Q: Which surface does this minibinder cover on its target, a COMM domain-containing protein from Panagrolaimidae?

Target: MSAFSLSPGSKRGIQLIQQIPASKLIKISESILSNLPSTKIPSALEKDPSISNESNLSNAEFTLAVKTLISLWKQVVFHAMKPGDFQNELEGLEFNQGCIDSLVQFWTSNGEATLSRLRSRSCSGVPEFKELNWGIAIERANTFEPKKREVKAMIAIDTSDGKKFTKLNFEQLQKLHYDLQTVQNRMDSITR

Starting binder: SRPDRVPIEITFDDDDEDIVAAFAAFFHHLASRSPPVRSLFILGGRDDDGRLVLYVDIRFREPN

Folding the sequences together gives this model.
């Protein structure tokens, strides 16, 4: 089972990543990992045109390559992949061996430090949770296209920074319920 | 998946980054009230379609 999800854009991004020289690929990867938990393109990369110029990629091609690489590193970090597993996933994505070697060596050298930093940071800067409430809402299509009465969950989270709202469709709500139930089941099995 | 780990991914149709922080606060609260939880890792971002996504990794003490 692959830890990576692929889309048509991901395949083009993978091809473009492989056109980036290994030394620049490593510099881009350093910037991406240092920028986490943010998944925006690091500002250092936007301000340094020498990286994009040496790749022979258009600005649009370079942007797609970097976005694809951000998605890749996000998955590697989130799953805390071992270097061997990372190598297997890259082979399954059809990266060439030179690119695989560069990325896996970089992760081997920098992975534990990156994970340690992110784990130590994840507890700070988050507002205080107070209460979660939810309700059901029915969203109506307009009268010209009356085909859908979509049922949604309205979720309200009260925090020290105020009350925040979102709506989840049925599929999103089912997934959240399943995930929270899994958490509860795991806690119950440990506490006996 | 791994028995000591629960990975969670929430995608939002809203474009309000404050909701990501609010859910992070909820998971922080959940973890703090749950002695079996060993660590919590939260990562916010956007998917390929530009939707806000929250990634949560809850790790538990090993059962034995």

A: It covers the target's C-terminal helix, nearby strands and loops, and a helical patch from earlier in the chain. All structures and outcomes here are computed rather than measured.

Q: In the model, does F26D in the binder's helix tighten or loosen the complex?

A: It loosens it greatly. F26 rests against target F129 and L132, whereas the mutant cannot be placed reliably. A short, charged side chain probably suits this hydrophobic patch poorly, since it fills less space and is costly to remove from water.

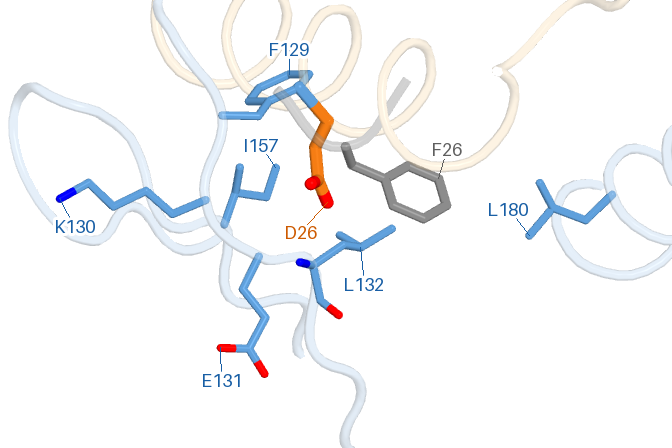
F26D near target F129, L132, I157 and L180, with the old side chain gray, the new one orange and target residues blue. Each close-up shows one of several predicted models, with close polar atoms joined by dashes; the discussion ignores those that don't recur across predictions.

Q: Compare F41A, on the second strand, with the starting design: which is predicted to bind more tightly?

A: Neither; they look equivalent. The ring contacts target V77, F78 and L118, while alanine touches R119 instead. The ring therefore seems dispensable, but the change is not kept.

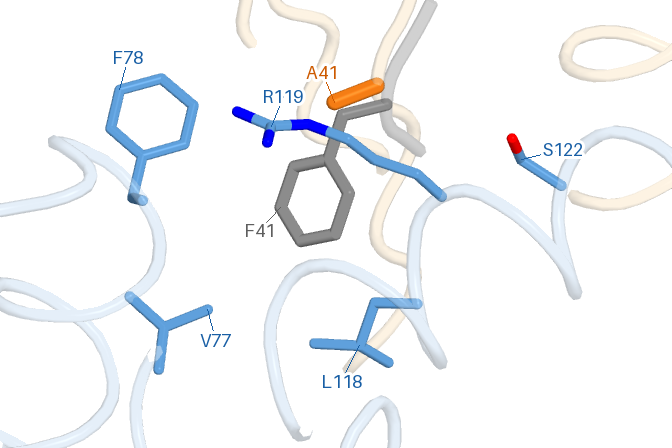
F41A beside target V77, F78, L118 and R119.

Q: Are V56F, D57V and R59D, together on the third strand, expected to make the binder stickier?

A: No, less sticky. Position 56 goes from brushing target F78 to having no lasting contact, while valine at 57 leans on F78 as aspartate does. R59D removes a positive charge near target R119 but finds no partner, and binder H28 loses target C123. Any relief from repulsion is apparently outweighed, though no single change can be blamed.

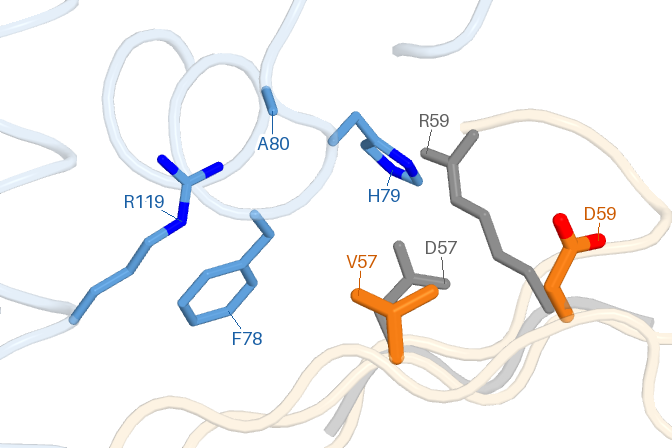
D57V and R59D with target F78, H79, A80 and R119.

Q: Does A24L, in the helix, tighten or loosen the computed complex?

A: It loosens it greatly. A24 only grazes target V126, and with leucine no dependable binding arrangement emerges. That light contact hardly explains the loss, though there may be no room for a larger side chain.

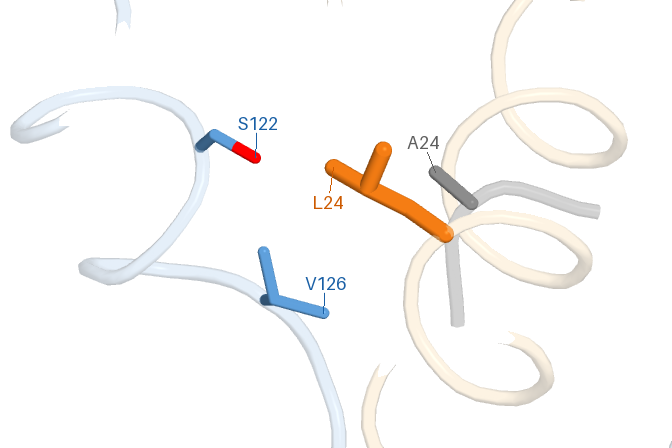
A24L near target S122 and V126.

Q: Between F41Y and the starting design, which binds more tightly in the model?

A: Neither. Like alanine, tyrosine trades the contacts with target V77, F78 and L118 for one with R119, again suggesting a tolerant position. The starting binder remains the working design.

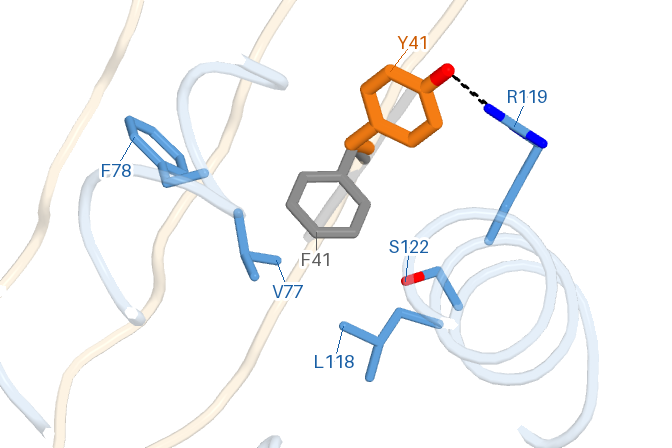
F41Y beside target V77, F78, L118 and R119.

Q: Is A22L, in the helix, predicted to make the binder stickier?

A: No, far less sticky. A22 nestles against target I157 and K164, and the leucine mutant has no convincing placement. The methyl group probably fits a tight space where a bulky, branched side chain would push the helix away.

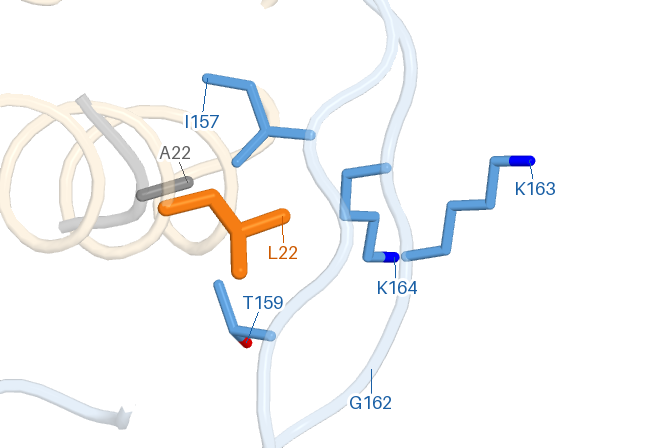
A22L near target I157, T159 and K164.

Q: Does P36A, in the loop after the helix, tighten or loosen the modelled complex?

A: It tightens it, and this mutant becomes the working design. Proline touches M187, I190 and T191 on the target's C-terminal helix, and alanine keeps M187 and I190. The contacts do not explain the gain; perhaps a less constrained backbone lets the loop settle more comfortably.

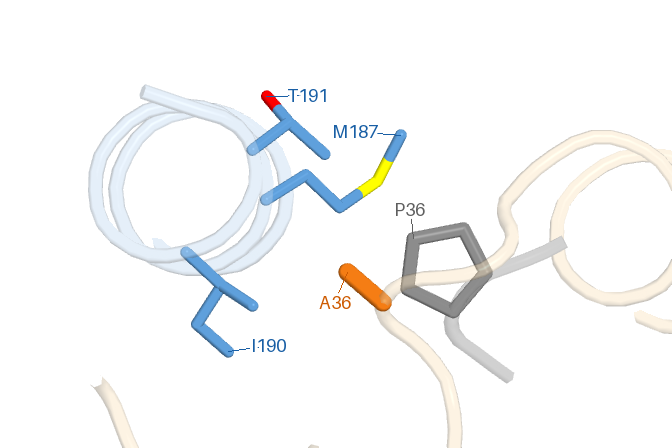
P36A beside target M187, I190 and T191.

Q: Compare A21R, in the helix, with the working design: which is expected to bind more tightly?

A: They look equivalent, so A21 stays. Alanine skims target V126 and P127. Arginine lies against P127, hydrogen-bonds to the G125 backbone and forms a salt bridge with D161. Elsewhere, binder R5 and I10 pick up target H79 and L176, while F41 loses L118. The new polar bonds may only repay the cost of ordering a flexible side chain and stripping its water.

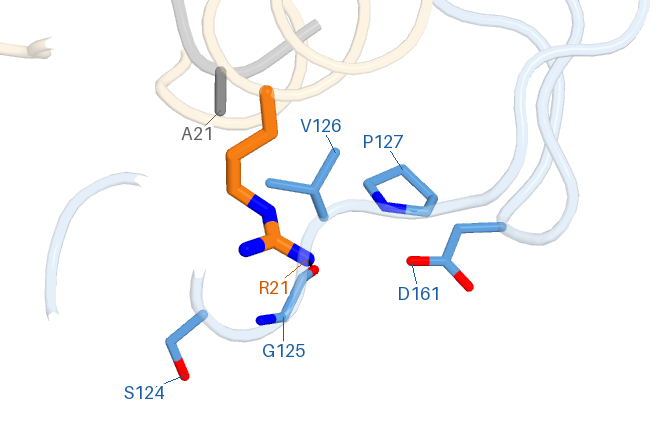
A21R with target G125, V126, P127 and D161.

Q: Does I19T, also in the helix, make the binder stickier in the model?

A: No, less sticky. Isoleucine spans target K164, F165 and T166, whereas threonine reaches only T166. Binder D14 also stops resting against T166, although I10 gains target L176. The smaller, more polar side chain probably covers this target strand less well.

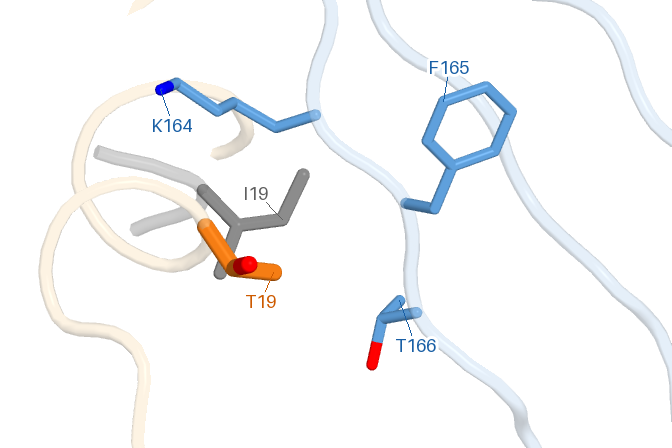
I19T beside target K164, F165 and T166.

Q: Do A22P, A25G and F41Y together tighten or loosen the predicted complex?

A: They loosen it. Proline at 22 keeps target I157 and K164 and adds T159. Glycine at 25 only brushes P127 and F129, where alanine sits firmly, and tyrosine at 41 gives up V77, F78 and L118, retaining R119. Binder D14 and F23 also lose packing against target T166, and D18 against K164. Proline and glycine both tend to destabilize helices, and F41Y alone is neutral in the starting design, so the helix changes are the likelier cause.

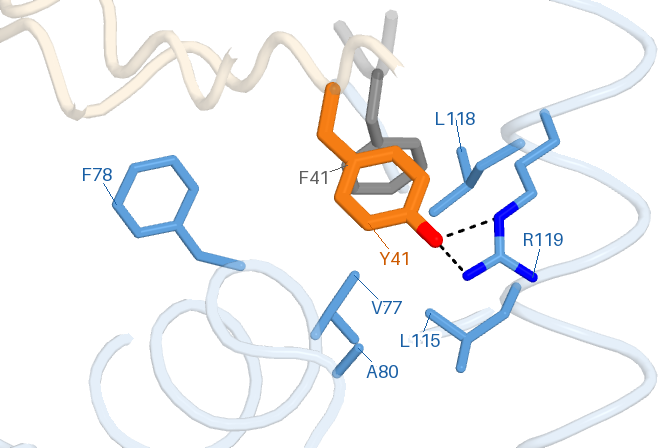
F41Y with target V77, F78, L118 and R119.

Q: Which has the tighter computed binding, the first-strand mutant V6Q or the working design?

A: Neither, so V6 stays. Both side chains lie against target T182 and V183. Glutamine adds a hydrogen bond to target R186, as does the backbone of binder R5. These bonds may simply replace ones otherwise made with water.

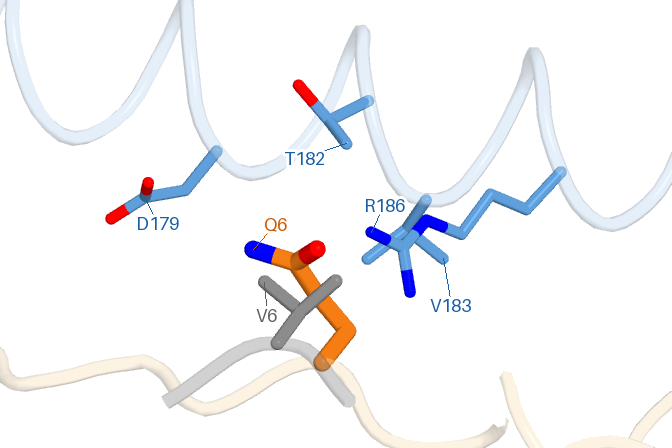
V6Q near target T182, V183 and R186.

Q: Are E9R, F41R and D57L, one on each strand, expected to make the binder stickier?

A: Yes, stickier, and all three join the working design. Position 9 keeps its backbone hydrogen bond to target K175. Arginine at 41 gives up packing against V77, L118 and R119, but stays against F78 and hydrogen-bonds to its backbone. Position 57 loses a faint touch on F78, while binder L43 gains F78, Y55 loses K74 and D14 no longer leans on T166. The new hydrogen bond may help, but these changes are not assessed separately.

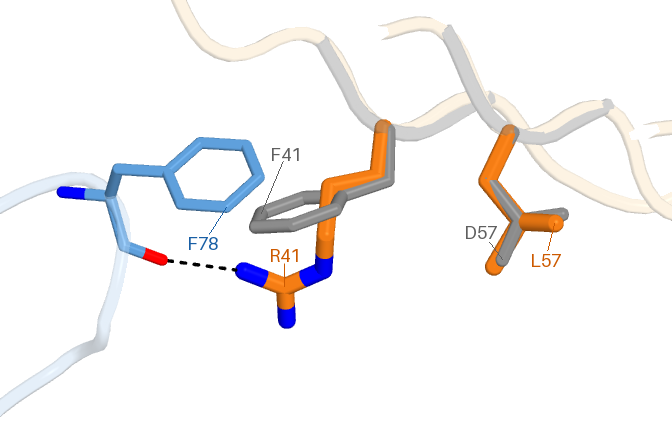
F41R and D57L near target F78, with the old binder laid onto the new pose.

Q: In the model, do D18G in the helix and I42H and G44R on the second strand tighten or loosen the complex?

A: They tighten it, and all three are carried forward. I42 has no lasting target contact, but histidine there makes a backbone hydrogen bond to target S122. Position 44 goes from grazing K74 to resting on S122. Meanwhile D18G gives up packing and a salt bridge with K164, and binder R41 stops leaning on F78. Engaging S122 may outweigh those losses, though the credit belongs to the set.

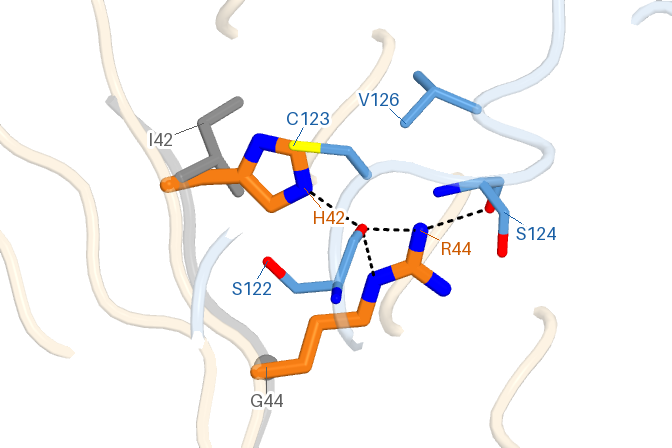
G44R and I42H near target S122, C123, S124 and V126, with the old binder laid onto the new pose.

Q: Compare T11V, on the first strand, with the working design: which is predicted to bind more tightly?

A: They look equivalent, and T11 stays. Threonine and valine are similar in shape and both only skim target Q172, so the hydroxyl seems to matter little.

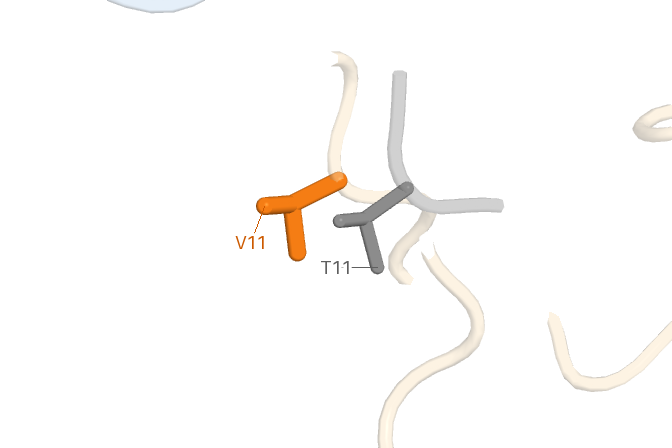
T11V, with no target residue close enough to be drawn.

Q: Do I8N on the first strand and Y55L and V56L on the third make the modelled binder stickier?

A: No, far less sticky. Locally, little differs: position 8 still meets target D179, 55 rests on F78 and 56 grazes it. However, binder P3 and R9 lose their backbone hydrogen bonds to target R186 and K175, and I58 loses V183. New contacts from binder F23 and F27 to L176, and F26 to L180, do not compensate. The binder's sheet may shift along the target helix, but which change is responsible is unclear.

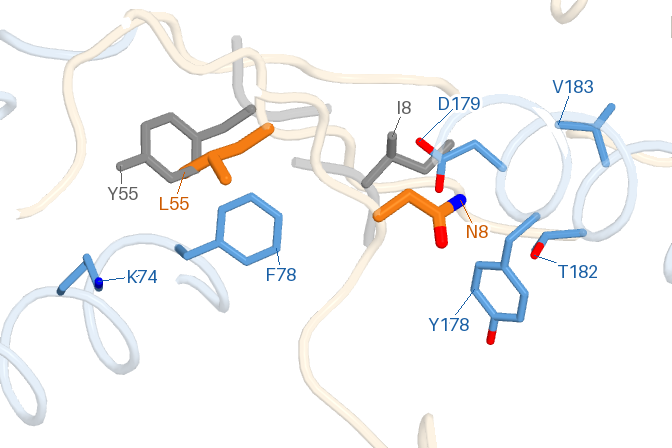
I8N and Y55L with target K74, F78, D179 and V183.

Q: Which design comes out best overall?

A: The one carrying E9R, D18G, P36A, F41R, I42H, G44R and D57L. It is predicted to bind far better than the starting design, and its interface is modelled with confidence.

Final binder: SRPDRVPIRITFDDDDEGIVAAFAAFFHHLASRSPAVRSLRHLRGRDDDGRLVLYVLIRFREPN

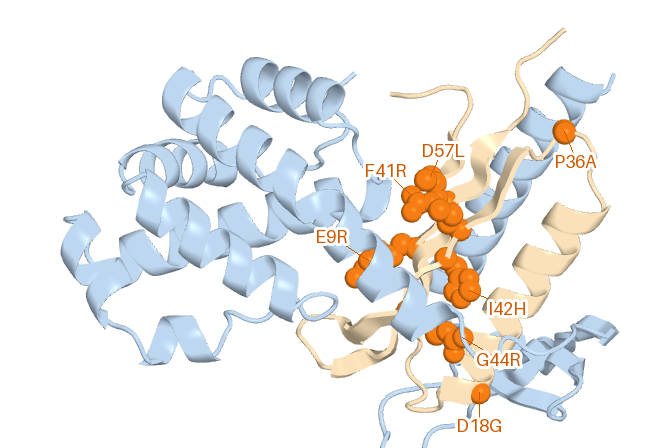
The final complex, with the target pale blue, the binder pale orange and side chains that differ from the start as orange spheres.

Q: What does this target want from a binder?

A: The predictions favor a hydrophobic helix face with side chains of well-matched size: large F26 against target F129 and L132, I19 along K164 to T166, and small alanines at 22 and 24. Binder F23, F27, I58 and F60 add nonpolar contacts, though no mutant probes them. Along the target's C-terminal helix, the favored design has alanine at 36 and keeps the backbone hydrogen bonds from positions 3 and 9.

The second strand accepts polar side chains, with R41, H42 and R44 favored as parts of combined changes, the latter two reaching target S122. Extra polar bonds from positions 6 or 21 bring no computed gain. The predictions argue against aspartate at 26, threonine at 19, leucine at 22 or 24, proline at 22 paired with glycine at 25, and replacing I8, Y55 and V56 together or V56, D57 and R59 together in the ways described.